# Fitting a minibinder to a bacterial transposase

The starting design is a 94-residue minibinder that lays its second and third helices across the strands of a bacterial IS200/IS605 family transposase. Every structure and binding outcome here is computed, and none is measured.

Target: MHSFTGCLVHCVWSTKNRETCLSPDLRERLWPYLGGIAKRNQMKTLAIGGASDHVHILLSLPATSSVAKAMQLLKGNSSKWIREIFPTMHSFGWQALAQNKESLICRVRQLYGGT

Starting design: QTRIEREFDVRIEELRADGGNLIVKFTKRNGRRRRVRIPGFRALVRRVAAELAADDDDDDDDEIADEAFAIAAIFLVWNALDVIREDDERRRRQ

Structure prediction before any mutation:
């Protein structure tokens, strides 16, 4: 029997039209905010990085969550927060589905590993 | 060719731990060679290893360590190459 003991995902997504609008100051506040979204939803952010037009996140997902749901929560809540908090960012958005890149790293163990 | 090498159009020549850092040497398509020291590698490896071990099946500590090393390295290299690509693009516009 195979067991699924954890799901680590490397998610990468970009700003709408790859706008270079994620200033260092914004990112300094955004990273903790993403961590908060994750924590409230039983996910762990193991690492967050990025550039002025990208976010990278190494994320631990509970077995009951999908990558699609995690992306919806992280992107949806953070875009709303950015638009509300930063005066010059009232029209901010993330790039839609086709710009998301993810690397699913799942650890599967055989619970009844044969002899 | 790894996903990173395809994404950034580079060939990774060397990838090793040095102290708490990750050292990456790579060649860009134009033949230029670069060397990057990425901080925080050991700390990230430890966080990933702890996460992998939390599922109560740790009968293979060497496998966990190898997986954590690879996961941490992939993340850090991807992030560093993103920053380098952005910097290079900015310099070309100047």
């Amino acid at each position: 029997m195979h067991s699924f003991t954890g799901c680590l995902v490397h998610c990468v997504w970009s700003t709408k039209n790859r706008e270079t609008c994620l200033s260092p100051d914004l990112r300094e506040r955004l990273w903790p905010y993403l961590g908060g979204i994750a924590k409230r939803n039983q996910m762990k952010t193991l690492a967050i990085g990025g550039a002025s037009d990208h976010v990278h996140i190494l994320l631990s997902l509970p077995a009951t969550s999908s990558v699609a749901k995690a992306m919806q929560l992280l992107k949806g809540n953070s875009s709303k927060w950015i638009r509300e908090i930063f005066p010059t960012m009232h029209s901010f958005g993330w790039q839609a589905l086709a710009q998301n890149k993810e690397s699913l790293i799942c650890r599967v163990r055989q619970l009844y590993g044969g002899t | 060719q790894t996903r990173i090498e395809r994404e950034f159009d580079v060939r990774i020549e060397e990838l090793r731990a040095d102290g708490g850092n990750l050292i990456v040497k790579f060649t860009k398509r134009n033949g230029r060679r670069r060397r990057v020291r990425i901080p925080g590698f050991r700390a990230l490896v430890r966080r990933v290893a702890a996460e992998l071990a939390a599922d109560d099946d740790d009968d293979d500590d060497d496998e966990i360590a190898d997986e954590a090393f690879a996961i941490a390295a992939i993340f850090l290299v991807w992030n560093a190459l993103d920053v380098i690509r952005e910097d290079d693009e900015r310099r070309r516009r100047q």

On helix 3, the binder's F75 nestles among target H10, A47, I48, H56, I57 and L58, while its N79 and D82 supply hydrogen bonds. On helix 2, binder E51 forms a salt bridge with target K44. Each mutant is built from and compared with the current lead, initially this design.

1. What happens with W78Q and E86N? The pair is predicted to be tolerated, with no gain, and is not kept. Glutamine rests against target H10 as tryptophan did, while position 86 trades hydrogen bonds to target S52 for one to target D53.

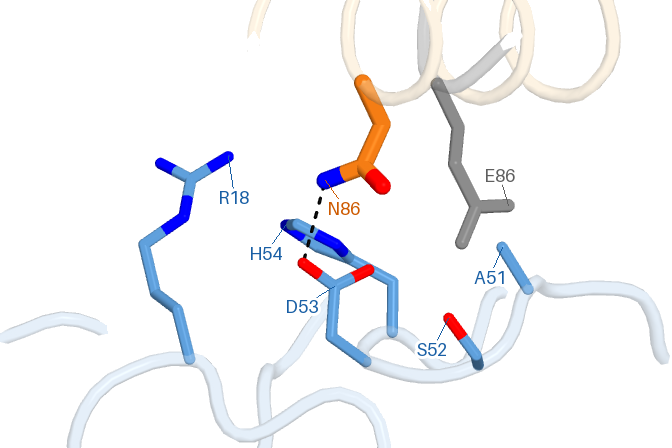
E86N near target S52 and D53, with the old side chain gray, the new one orange and target residues blue. Each close-up shows one of several predicted models, with close polar atoms joined by dashes; the description keeps to bonds found in a majority of the models.

2. How does E86V fare? It is predicted to improve binding and becomes the current lead. Glutamate hydrogen-bonds to target S52 but puts its negative charge beside target D53. Valine simply leans on that aspartate, so relief from repulsion may help. Asparagine also removed the charge, in a pair that gained nothing, so valine's shape may matter too.

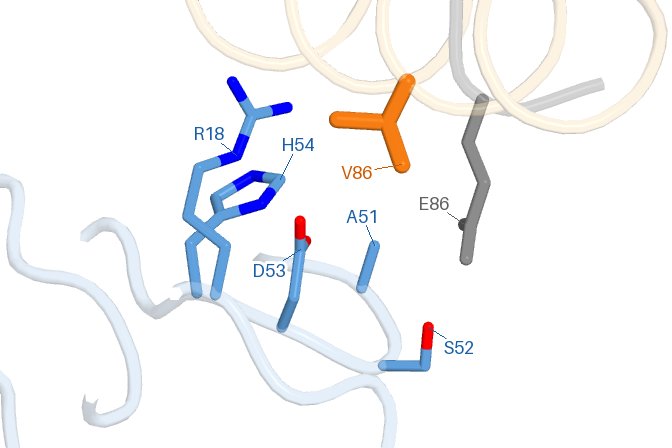
E86V beside target A51, S52 and D53.

3. What about Q1P with V83Q? This mutant comes out ahead in the prediction, and both substitutions carry forward. Valine only grazes the target, whereas glutamine reaches the backbone of target G50 with a hydrogen bond. Binder E7 also settles against target K101. Position 1 has no lasting contact either way, making Q83 the likelier contributor, though it is not tested alone.

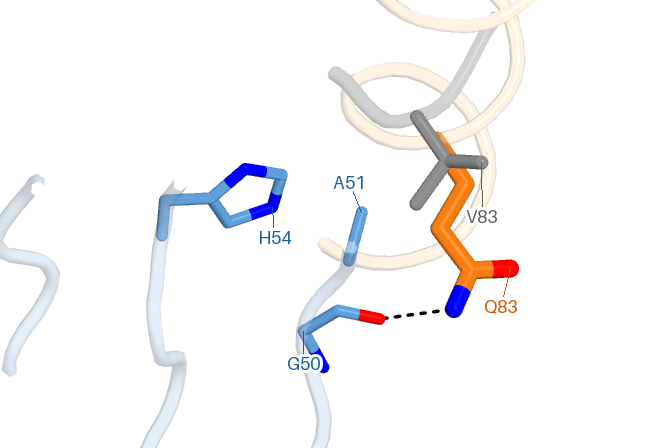
V83Q with target G50, A51 and H54.

4. What do V48L and E51F do on helix 2? They are predicted to impair binding severely. Leucine fits more closely against target L46 and L58, and phenylalanine meets target F4 and L8. However, the salt bridge to target K44 and hydrogen bond to target S60 vanish, and binder L44 and L52 lose some packing. The added nonpolar contact apparently cannot compensate.

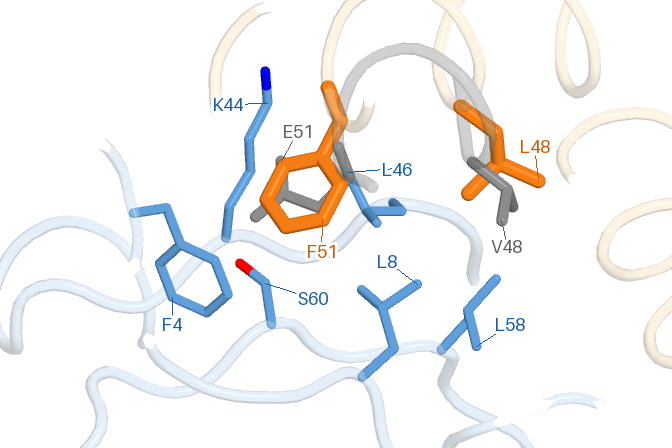
E51F and V48L among target F4, K44, L46, L58 and S60.

5. And E51R with D55N? This combination is computed to be strongly unfavorable. Both new side chains touch target F4, and arginine preserves the hydrogen bond to target S60. A positive side chain cannot form the salt bridge with target K44, however, which plausibly contributes to the loss.

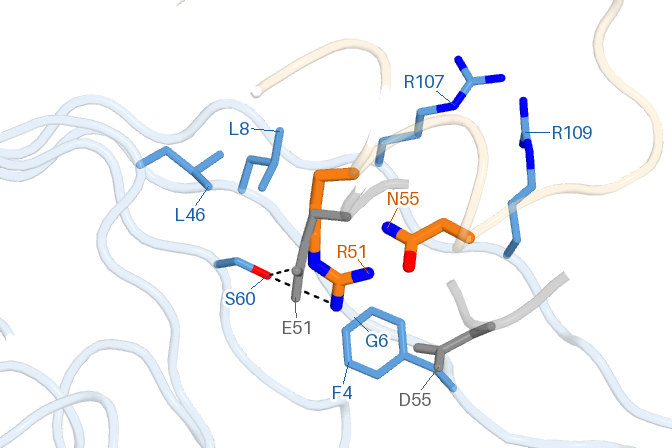
E51R and D55N near target F4, L46 and S60.

6. What follows from E63G and F75M? The mutant comes out far behind in the prediction, with no reliable placement on the target. E63 only skims target R109, whereas F75 sits at the heart of the interface. Flexible methionine may be a poor replacement for the flat ring, though glycine could also destabilize the helix.

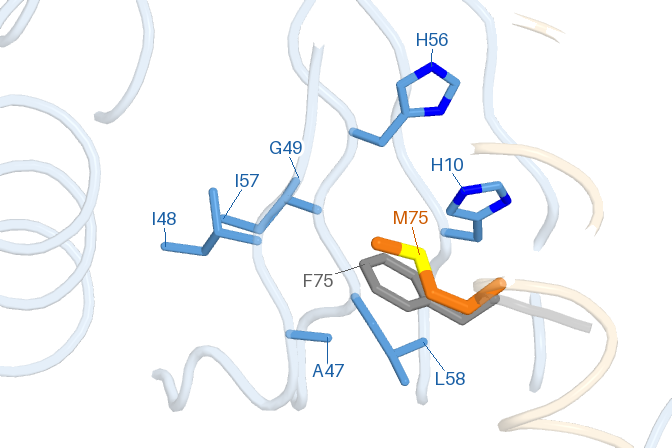
F75M at the site formed by target H10, A47, H56 and L58.

7. How do N79T and R85Q compare with the current lead? They are predicted to be neutral and are left behind. Threonine hydrogen-bonds to target H56 in place of asparagine's bond to the backbone of target G50. Glutamine removes a positive charge near target K101, and the binder shifts position.

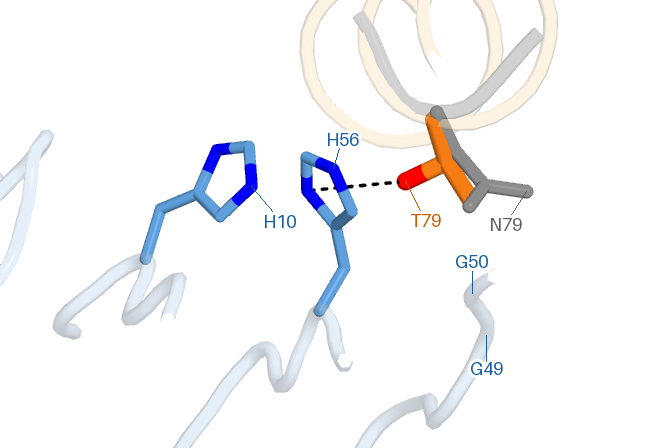
N79T alongside target G49, G50 and H56.

8. What is the effect of R3Q with D56Q? The pair is predicted to impair binding. Position 3 gives up hydrogen bonds to target S103 and the backbone of target E102. Binder Q56 gains a hydrogen bond to target R107, which binder L52 now touches too, but these additions seem not to repay the loss.

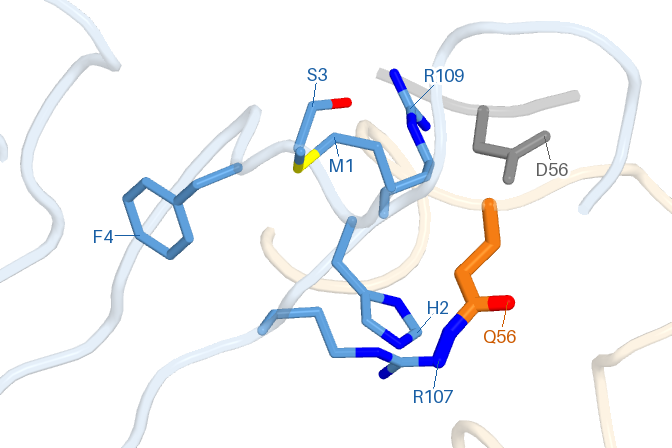
D56Q near target F4, R107 and R109.

9. Where do E63Y and E67M leave the design? They are predicted to be very damaging. Tyrosine brushes target R109 as lightly as glutamate did, and position 67 moves from target V108 to C106. Farther off, binder E7 and N79 lose packing against target K101 and G49, respectively. These modest changes do not readily explain so large a drop.

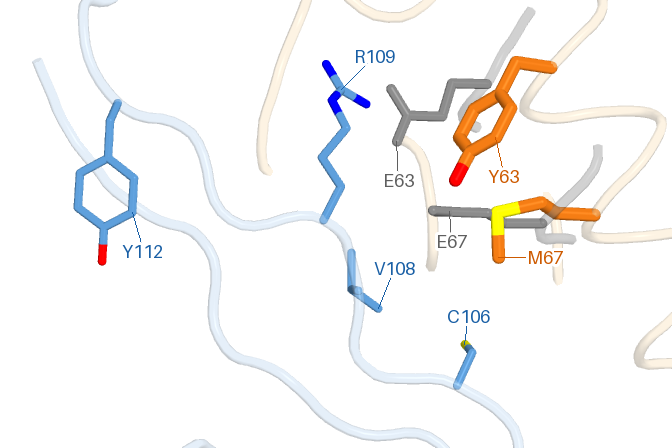
E67M and E63Y with target C106, V108 and R109.

10. Do D58P and I74V make a difference? The prediction is essentially unchanged, and the current lead stays. Position 58 loses only a glancing touch with target M1 and H2, and neither side chain at 74 holds a contact. Binder E7 loses its packing against target K101 at no evident cost.

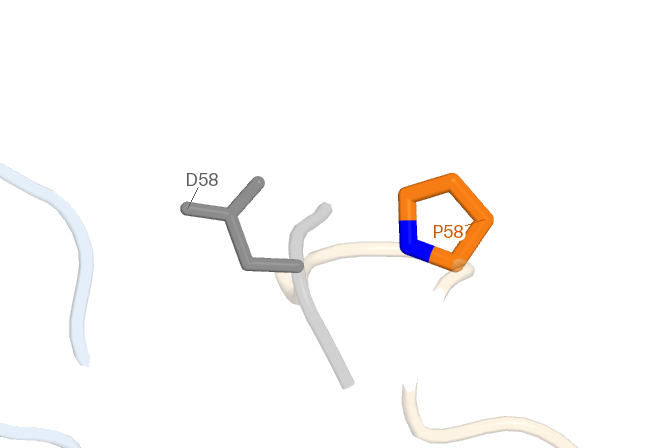
D58P, with the old binder overlaid on the new pose and no target residue near enough to draw.

11. What comes of F75H and R90Q? They are computed to be highly unfavorable. Histidine retains most of phenylalanine's neighbors, apart from target I48, but its smaller, more polar ring may suit the site poorly. Position 90 also loses its hydrogen bond to target S52, so the blame cannot be assigned to one substitution.

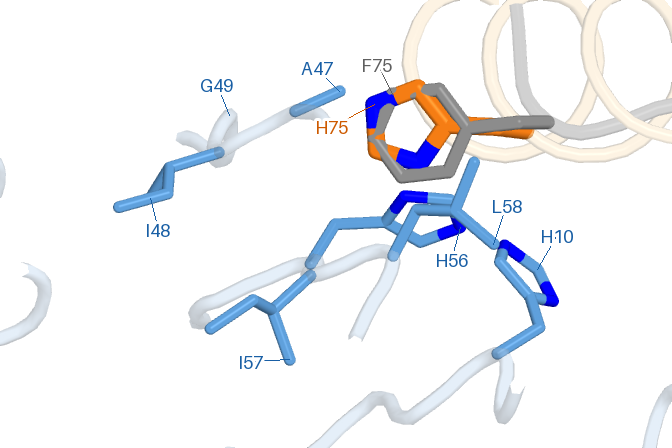
F75H among target H10, A47, I48, H56 and L58.

12. How does the binder respond to I74D and W78S? The pair is predicted to be advantageous and joins the current lead. Tryptophan's packing against target H10 and H56 dwindles to a light touch, and aspartate just reaches target H10. Elsewhere, binder L52 meets target R107, binder V86 meets target A51, and binder R85 leaves the like-charged target K101. Removing bulk may let the helices settle better, although neither substitution is isolated.

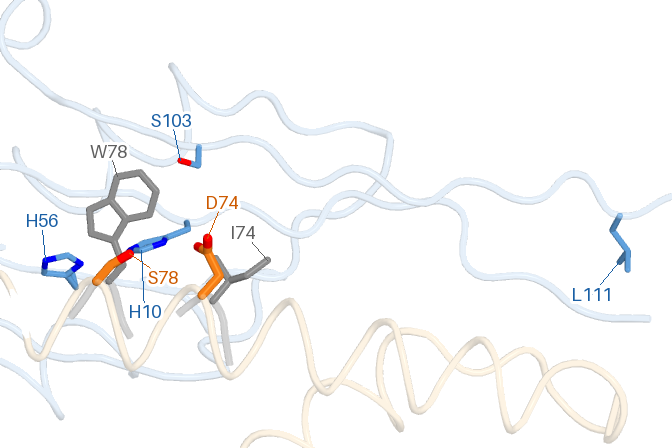
W78S and I74D near target H10 and H56.

13. What happens with R3L and R85N? This mutant falls behind in the prediction. Neither new residue keeps a stable contact, and the binder shifts. R3 only grazed target H10 and S103, and R85 sat near the like-charged target R18, so the lost contacts offer little explanation.

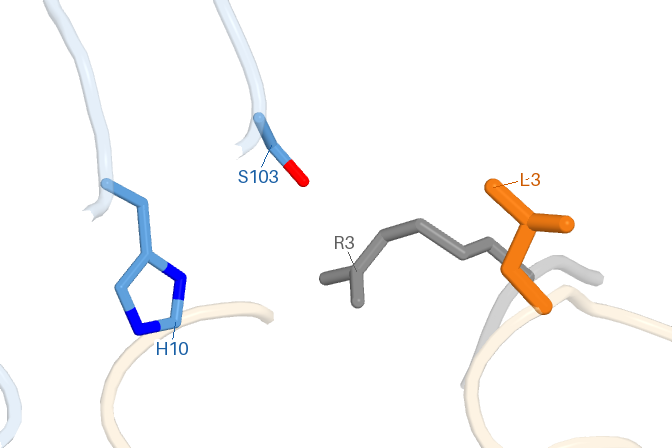
R3L with target H10 and S103.

14. What about D57V with E67D? They are predicted to be tolerated, without displacing the current lead. The shorter acid at 67 swaps a salt bridge with target R107 for one with target R109, apparently an even exchange. Position 57 remains unengaged.

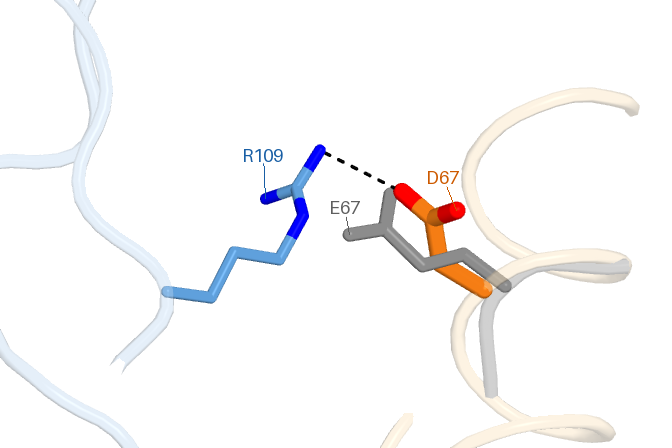
E67D near target R109, with the old binder superimposed on the new pose.

15. Does D74E change anything? It comes out about level in the prediction, so aspartate stays. The longer glutamate turns a faint contact with target H10 into a hydrogen bond. Such a bond may gain little because both partners must give up interactions with water.

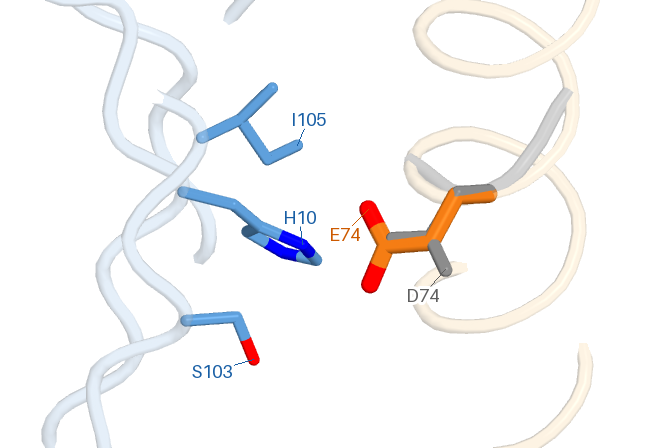
D74E beside target H10, S103 and I105.

16. How do E7K and F75Q fare? They are predicted to impair binding greatly. Glutamine hydrogen-bonds to target H10 but loses the ring's contact with target I48, H56 and I57. Reversing the charge at 7 breaks the salt bridge to target K101, and binder E67 loses its bridge to target R107. Both poorer packing and lost charge pairs probably contribute.

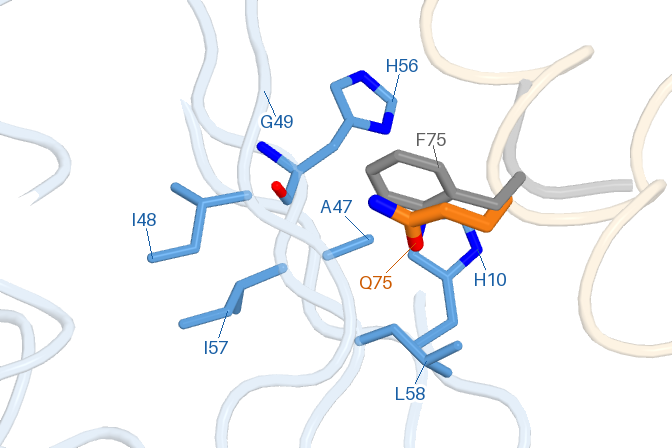
F75Q amid target H10, I48, H56, I57 and L58.

17. What if E51F is paired with R3N? The mutant is computed to be unfavorable. Phenylalanine lies against target L8 and S60 but again forfeits glutamate's salt bridge and hydrogen bond. Position 3 loses its faint contacts, and binder L52 and E67 lose interactions with target R107. The recurring setback suggests that E51 matters, though it is never changed alone.

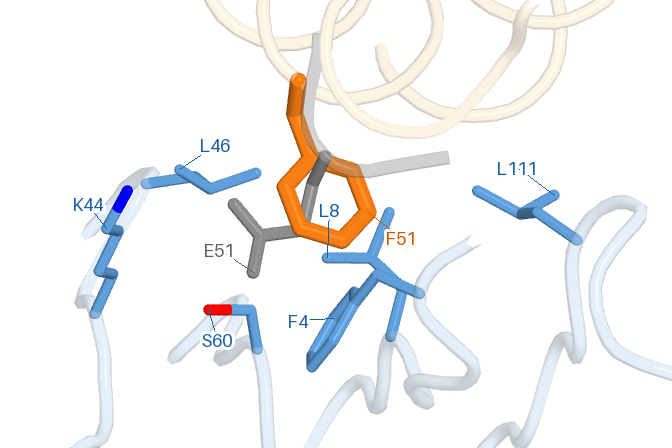
E51F with target L8, K44, L46 and S60.

18. What do the loop substitutions D55Q and D57I bring? They are predicted to be neutral and are not adopted. Neither aspartate has a lasting contact in the current lead. Glutamine now rests on target G6 and isoleucine skims target F4, R107 and R109, contacts that seem too peripheral to matter.

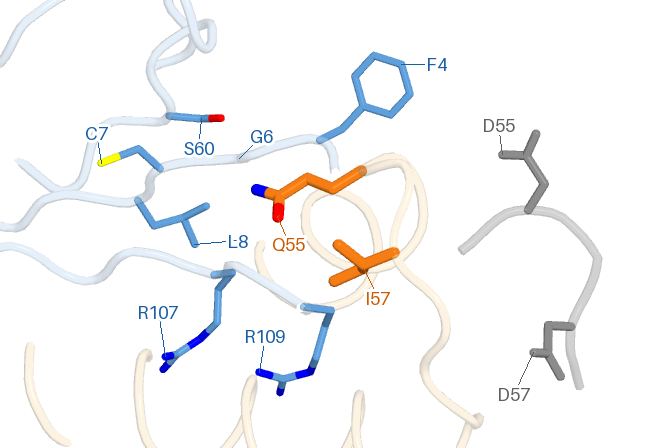
D55Q and D57I near target F4, G6, R107 and R109, with the old binder overlaid on the new pose.

19. What results from E51D with F75K? The pair is predicted to be severely damaging, and no dependable binding arrangement emerges. Aspartate may be too short to reproduce glutamate's bonds to target K44 and S60, while lysine would bring a charge into the site that held an aromatic ring.

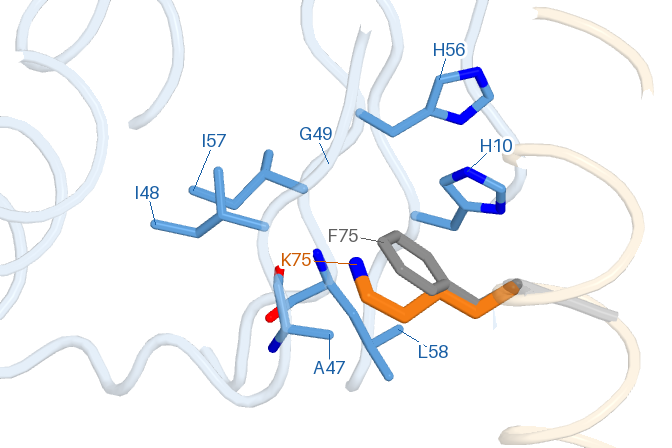
F75K laid onto the earlier design's pose, with target H10, A47, H56 and L58.

The best design overall is mutant 12, which carries Q1P, I74D, W78S, V83Q and E86V. It comes out far ahead of the start in the prediction, with a confidently modelled interface.

Final design: PTRIEREFDVRIEELRADGGNLIVKFTKRNGRRRRVRIPGFRALVRRVAAELAADDDDDDDDEIADEAFAIAADFLVSNALDQIRVDDERRRRQ

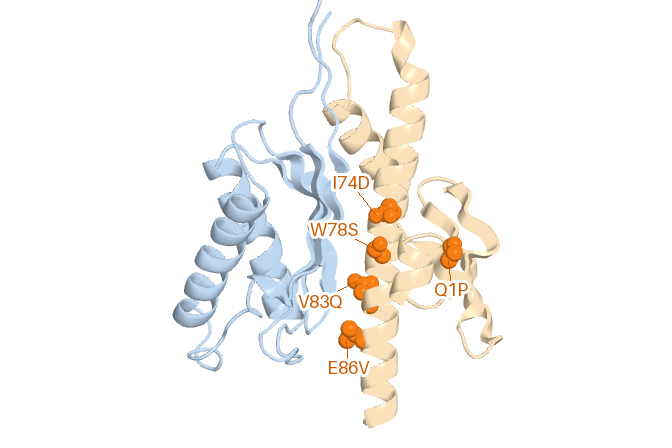
The final complex, with the target pale blue, the binder pale orange and side chains that differ from the start as orange spheres.

For this target, the predictions favor a binder anchored by phenylalanine at 75, against target H10, A47, H56 and L58, and glutamate at 51, bonded to target K44 and S60. Every mutant that changes either falls behind, though each includes another substitution. Nonpolar L44, L52 and I71 on the binder extend the packing, and its acidic E7 and E67 pair with target K101 and R107. Binder R47, N79 and Q83 hydrogen-bond to the target's backbone, and binder D82 to target H56.

The predictions also favor a small nonpolar residue at 86, beside the target's D53 loop, and a small side chain at 78 together with an acid at 74. They argue against polar or flexible replacements at 75, aromatic or positive ones at 51, and making 63 and 67 hydrophobic together. Replacing R3 looks risky as well, and extra contacts from the binder's loop at 55 to 57 bring no predicted gain in the pairs tried.